Designing a minibinder for dephospho-CoA kinase

The target is dephospho-CoA kinase from an unclassified Candidatus Omnitrophota bacterium: MLSVGITGSFGTGKTAVAKLLARQGAKVLDADEIAHRLIAPRGTCYPTIVRQFGKGILTRGCIDRRKLARIVFADPRKLKQLEKIIHPAVGREVRAKLKGFAKNKRNRIVAVEVPLLFESGLNRLVDQVIVVKSSREVQWKRLTARSNMPKEEIAKRIQSQMPLQEKIKRADFVVDNSGDLNNTQKQVREIWDQLIKKYV

The starting binder has 76 residues and three helices: PPLFLEFFEAFERYYDSGNEEDFADFARAFEEASSRFAGDPESRREARYFLSMFFFLFGDEARRIERLAERFLRAQ

Folding the sequences together gives this model.
């Protein structure tokens, strides 16, 4: 079994690539779905989070994600406390699920979709990394520039692809999602064929 | 800090309304938070905590917004 991390900037189409791998036969793990289960009433993080932040974060016995977010996003110390509870638990759960999938020889490829794969350190849990990029990142940087930002500074933001270039250097594969779905699908099929060779 | 809470409030407005003005506000706030990854080590660590917790708490909502953003950009 090979595990593959899928990452990329916001808006590049990471989920589309994950779906295309699933159509080839990959199992797909979603790190945020894992996090939601960990903070559900029966999840392993629920007692610790409720003890740390108080019962005031509950709505009908469930952690109210908006209430919790308003507390922790207003206070860096509380944000760090929450991160220290959730992030290690997600890592342990991803590792456990990958180990579980490896017991069944029919599970050849498992994809893990992680928006911040390298930044979170979760790249260390996977065998291969796919970085998704898109020309729409340039349009995104132009759209998100402040209206009073000098054109020269906007150009520097666009030309500074250091985070993307650093990710590409660390990636095993790059999917360019700038074109139509058929073009992306061809790239994913080629990657699938290479991943299957490595599975052997 | 005011930036992370302002980001979250912009996210909530766009998620609840779906309109283009709220999308632009959210998009700007998201890019501002993400720019901290190019900053000093303290700023990078804070941005990592913030964005990791945001995606862990609101990943489904964020993916929905990401799909809307992609459709918007393709129409440009």
């Amino acid at each position: 079994m090979l595990s593959v991390g899928i990452t990329g900037s916001f808006g590049t189409g990471k989920t589309a690539v994950a779906k295309l791998l699933a159509r080839q036969g990959a199992k797909v793990l979603d790190a945020d779905e894992i996090a939601h289960r960990l903070i559900a009433p029966r999840g392993t993080c629920y007692p610790t989070i409720v003890r740390q932040f108080g019962k005031g974060i509950l709505t009908r016995g469930c952690i109210d994600r908006r209430k919790l977010a308003r507390i922790v996003f207003a206070d860096p110390r509380k944000l760090k406390q929450l991160e220290k509870i959730i992030h290690p638990a997600v890592g342990r759960e991803v590792r456990a699920k990958l180990k579980g999938f490896a017991k069944n020889k029919r599970n050849r490829i498992v994809a893990v979709e992680v928006p911040l794969l390298f930044e979170s350190g979760l790249n260390r849990l996977v065998d291969q990394v796919i970085v998704v990029k898109s020309s729409r990142e340039v349009q995104w940087k132009r759209l998100t520039a402040r209206s009073n930002m000098p054109k020269e500074e906007i150009a520097k933001r666009i030309q500074s692809q250091m985070p993307l270039q650093e990710k590409i250097k660390r990636a095993d594969f790059v999917v360019d999602n700038s074109g139509d779905l058929n073009n992306t699908q061809k790239q994913v099929r080629e990657i699938w064929d290479q991943l299957i060779k490595k599975y052997v | 800090p005011p930036l992370f809470l302002e980001f979250f409030e912009a996210f909530e407005r766009y998620y609840d309304s779906g309109n283009e003005e709220d999308f632009a506000d959210f998009a700007r706030a998201f890019e501002e938070a993400s720019s901290r990854f190019a900053g000093d080590p303290e700023s990078r660590r804070e941005a990592r905590y913030f964005l990791s917790m945001f995606f862990f708490l609101f990943g489904d909502e964020a993916r929905r917004i990401e799909r809307l953003a992609e459709r918007f950009l393709r129409a440009q």

The target site offers nonpolar surfaces around F73, L79 and I86, around F10, P115 and L116, and around W140 and L143. Charged target residues include K14, D32, R65, R66, R70 and E83. All structures and outcomes here are computed predictions, with no binding measurements behind them. Each candidate is built from and compared with the best design so far, called the reference. Replacements are always in the binder.

Binder F4 rests against target F73 and L79, and binder F23 against target W140 and L143. Where does a candidate with F4M and F23P stand in predicted binding?

Result: Behind the reference. M4 keeps both partners, but P23 loses target L143, and binder E31 loses its target contacts. Proline may disturb helix 2, though F4M could also contribute.

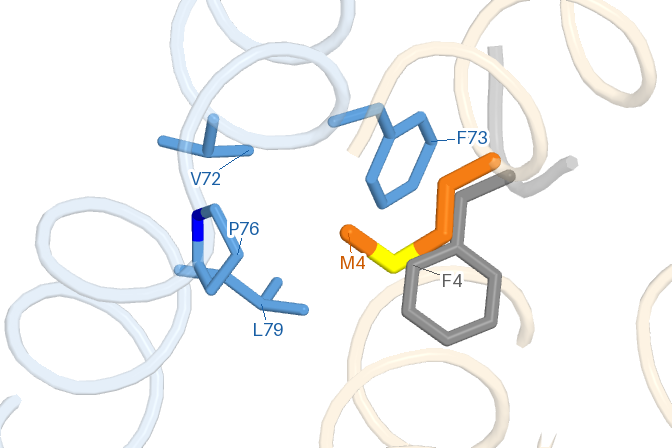
F4M is shown with the old side chain gray, the new one orange, and target V72, F73, P76 and L79 blue. Each close-up shows one of several predicted models, with close polar atoms joined by dashes; a bond that most other predictions lack is treated as absent in the text.

Binder R28 grazes target L143, T144 and A145, while binder E70 forms a salt bridge with target R136. What do R28L and E70D do to predicted binding?

Result: Nothing notable, and the reference stays. L28 only skims the target, and the shorter D70 keeps the bridge, suggesting that either acid serves there.

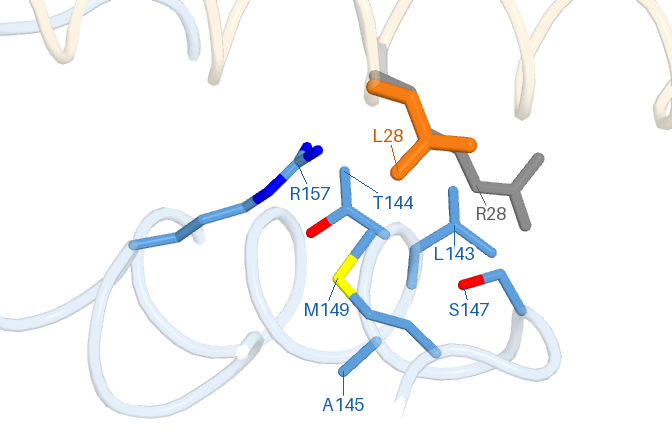
R28L is shown with target L143, T144, A145 and R157.

Binder L51 brushes target L116, and binder R63 pairs with target D30 and D32. Do L51K and R63Y make the modelled association less stable?

Result: Yes, it becomes less stable. K51 still brushes L116, while Y63 loses both salt bridges and only grazes target K19. Losing charge pairing is a plausible cost, as is putting lysine beside a nonpolar surface.

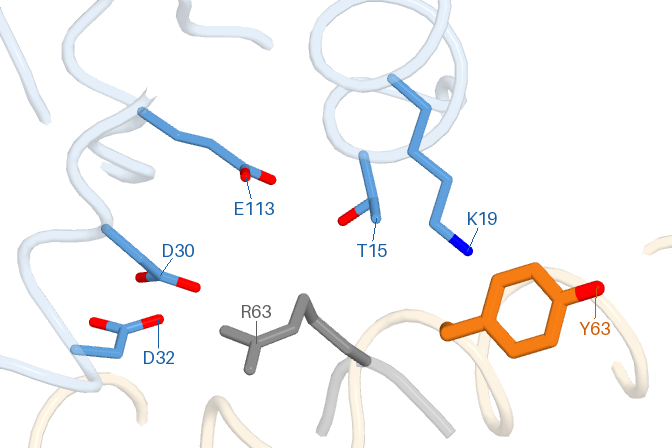
R63Y is shown with target K19, D30 and D32.

Binder F8 lies against target R66, A69, R70 and F73. Binder E31 hydrogen-bonds to target W140, touches T144 and pairs with R157. Do F8L and E31P reduce predicted binding?

Result: Yes, they reduce it greatly. L8 loses target R66, and P31 keeps only target T144. Proline cannot supply glutamate's polar bonds and may distort the helix, although the smaller leucine could share the blame.

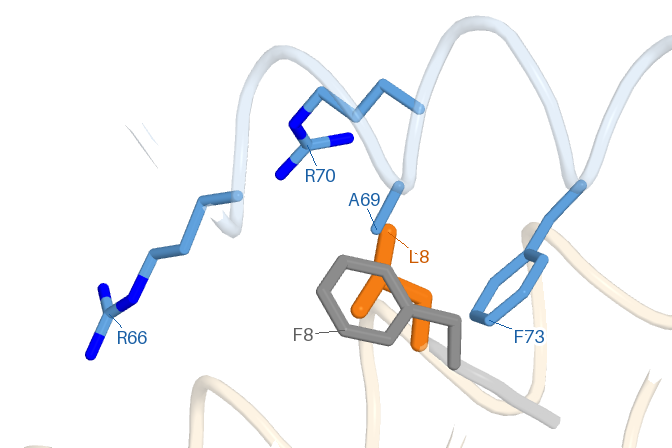
F8L is shown with target R66, A69, R70 and F73.

Binder F56 nestles among target A35, I86, H87 and V90, and binder L73 meets target R136, Q139 and W140. Where do F56V and L73A leave predicted binding?

Result: Level with the reference, so neither is kept. V56 retains target A35, I86 and a backbone hydrogen bond to H36, while A73 hardly reaches the target. New contacts elsewhere, including binder F26 with target W140, may compensate.

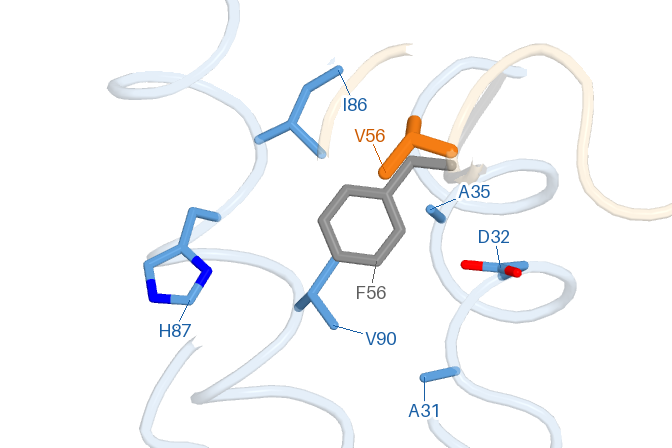
F56V is shown with target A35, I86, H87 and V90.

Binder F54 lightly touches target F73. Binder E66 lies against target F10 and G11, hydrogen-bonds to the G11 backbone and pairs with K14. What do F54Q and E66R do to predicted binding?

Result: They weaken it sharply. The binder cannot be placed reliably, so its new contacts are unknown. Arginine may be repelled by target K14, and losing F54 may loosen the binder's own packing.

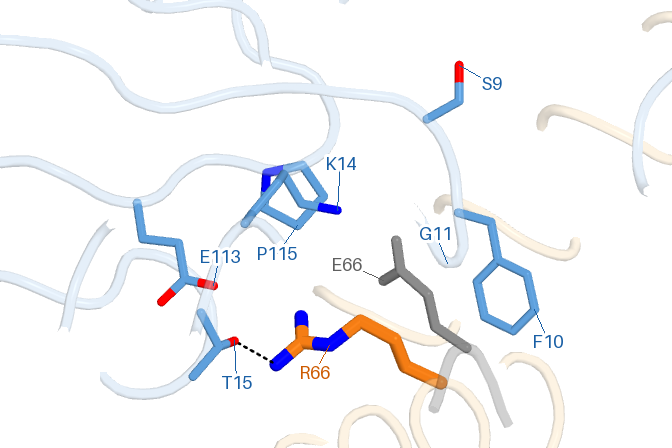
E66R is shown with target F10, G11 and K14.

Binder F50 leans on target F73, and binder E70 both rests against and pairs with target R136. Do F50M and E70D make the modelled association less stable?

Result: No, stability is about the same, and the reference stays. M50 still meets F73, while D70 keeps the salt bridge without the packing. Each replacement seems to preserve the chemistry that matters.

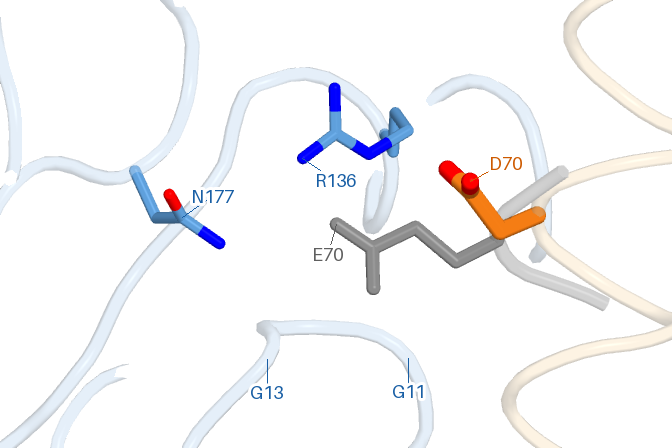
E70D is shown with target R136 and N177.

Binder F50 contacts target F73. Binder D60 sits near the like charges of target D30 and D32, with a backbone hydrogen bond to the latter. Do F50W and D60L reduce predicted binding?

Result: No, it holds, though neither is adopted. W50 stays on F73, and L60 meets target E33 and H36. Relief from repulsion may offset the lost hydrogen bond.

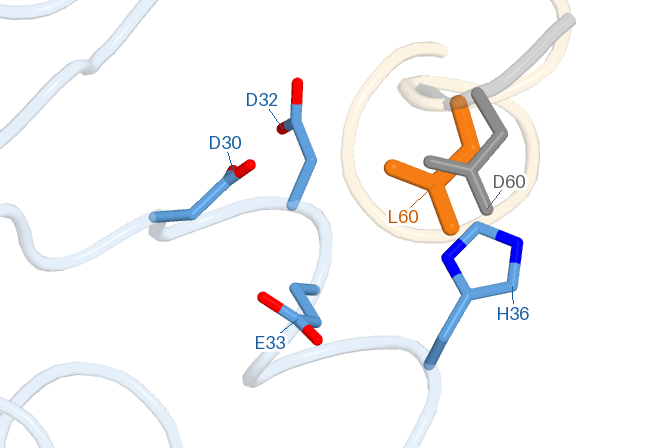
D60L is shown with target D30, D32, E33 and H36.

Binder Y15 and F54 make only glancing contact with target R66 and F73, respectively. Where does a candidate with Y15L and F54H stand in predicted binding?

Result: Far behind the reference, with no dependable position on the target. Such light contacts do not explain the drop. Both candidates with a more polar residue replacing F54 fare badly, hinting at a structural role, but neither isolates it.

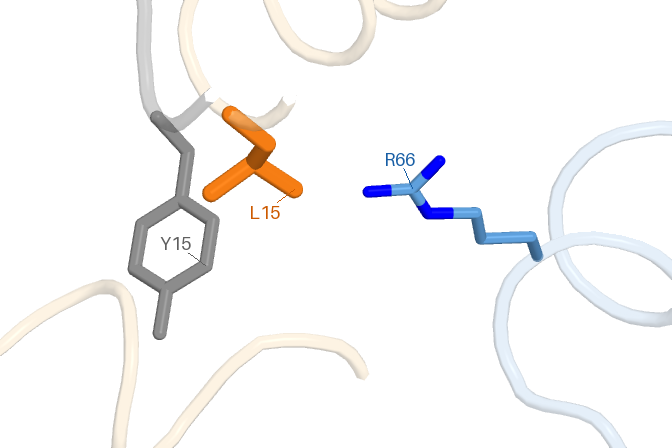
Y15L is shown with target R66.

Binder A27 touches target W140, and binder F50 touches target F73. What do A27L and F50I do to predicted binding?

Result: They strengthen it, and this candidate becomes the reference. Both positions keep their partners, while binder F4 trades target L79 for A74, D75 and P76. Leucine may cover the tryptophan ring better, and isoleucine may let helix 1 settle differently, but their effects cannot be separated.

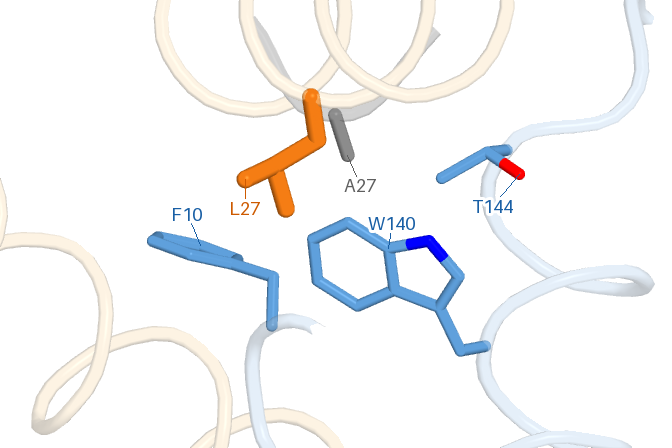
A27L is shown with target F10, W140 and T144.

Binder M53 sits among target L79, L82, E83 and I86, and binder F72 rests on target L143. Do M53I and F72L make the modelled association less stable?

Result: No, it becomes more stable, and both join A27L and F50I in the reference. I53 adds target F73 to its partners, L72 keeps L143, and binder F56 gains target L38 and I39 while losing H87. Branched isoleucine may fit this largely nonpolar patch better, though F72L may also help.

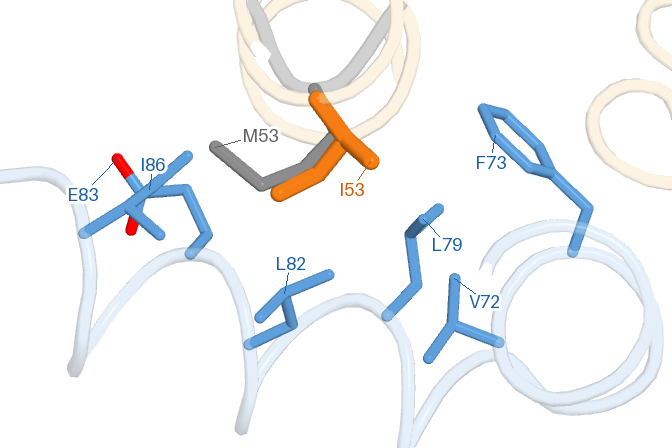
M53I is shown with target F73, L79, L82, E83 and I86.

Binder A62 just reaches target F10, while binder L73 lies along target R136, Q139 and W140. Do A62L and L73F reduce predicted binding?

Result: Yes, they reduce it. L62 now rests on F10, but the binder's new F73 loses target W140, as does binder E31. Added bulk may shift the fit around that tryptophan, since shrinking L73 to alanine is tolerated in an earlier candidate.

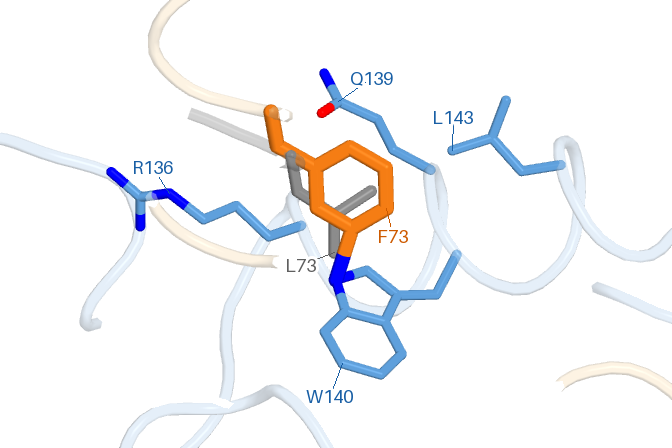
L73F is shown with target R136, Q139, W140 and L143.

Binder F8 now contacts target A69, R70 and F73, and binder F55 covers target P115 and L116. Where do F8Y and F55Y leave predicted binding?

Result: Level with the reference, which is retained. Both tyrosines keep the same partners, suggesting that the rings do the work and the hydroxyls add little.

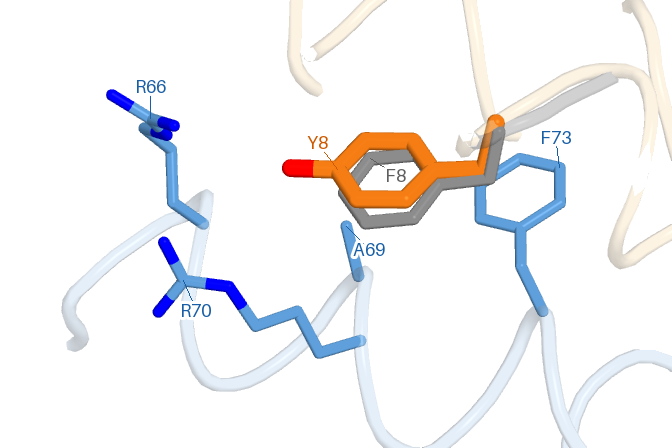
F8Y is shown with target R66, A69, R70 and F73.

Binder R48 and E61 form salt bridges with target E83 and R65, respectively. What do R48A and E61A do to predicted binding?

Result: They weaken it greatly. Neither alanine keeps a consistent contact with the target, and binder I53 and F56 lose some packing. One or both bridges probably help hold helix 3 in place.

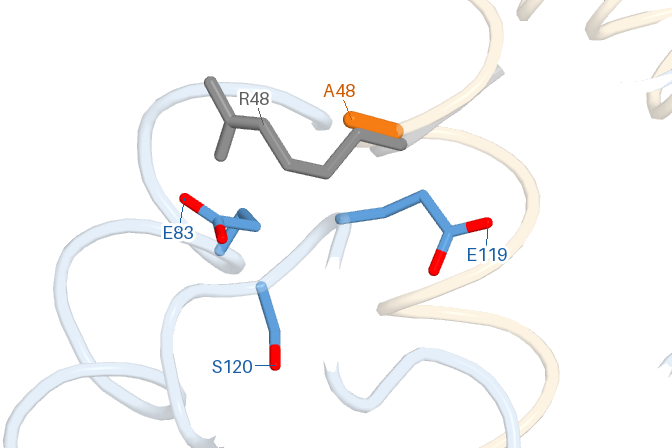
R48A is shown with target E83, E119 and S120.

Binder F55 covers target P115 and L116. Binder L57 touches target A69 and makes a backbone hydrogen bond to target R65. Do F55M and L57F make the modelled association less stable?

Result: Yes, much less stable, so the reference stays. M55 loses L116. F57 keeps the hydrogen bond and trades A69 for target I39, R65, L68 and L82, while binder F4 and E31 lose contacts. The larger side chain may wedge the binder out of position, or the ring at position 55 may be missed.

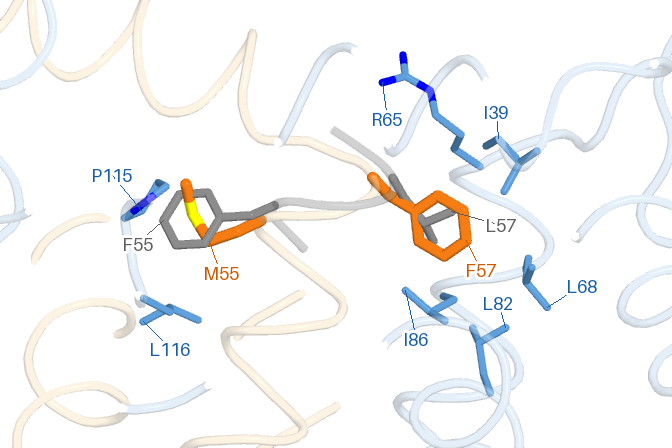
L57F and F55M are shown with target I39, R65, L68, L82, P115 and L116.

The best design overall carries A27L, F50I, M53I and F72L, and is predicted to bind better than the start, with a confidently modelled interface: PPLFLEFFEAFERYYDSGNEEDFADFLRAFEEASSRFAGDPESRREARYILSIFFFLFGDEARRIERLAERLLRAQ

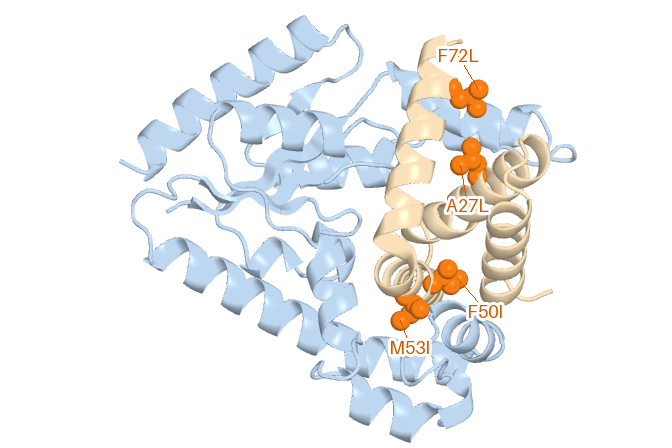
The final complex is shown with the target pale blue, the binder pale orange, and the side chains changed by A27L, F50I, M53I and F72L as orange spheres.

What does this target want from a binder? The predictions favor a nonpolar face on helix 3, with binder I50 and I53 against target F73 and its neighbors, a ring at binder position 55 over target P115 and L116, and leucine at binder position 57. They also favor an aromatic residue at binder position 8, and leucines at 27 and 72 against target W140 and L143. Around these contacts, they favor keeping complementary charges: binder R48, E61, R63 and E66 opposite target E83, R65, D32 and K14, respectively, along with binder E31 bonded to target W140. Binder positions 50, 56, 60 and 70 appear more tolerant.

Because replacements come in pairs, each single-position preference is an inference. With that caution, the predictions argue against proline in helix 2, polar replacements for binder F54, removing or reversing those paired charges, and extra bulk at binder positions 57, 62 and 73, even where it creates new contacts.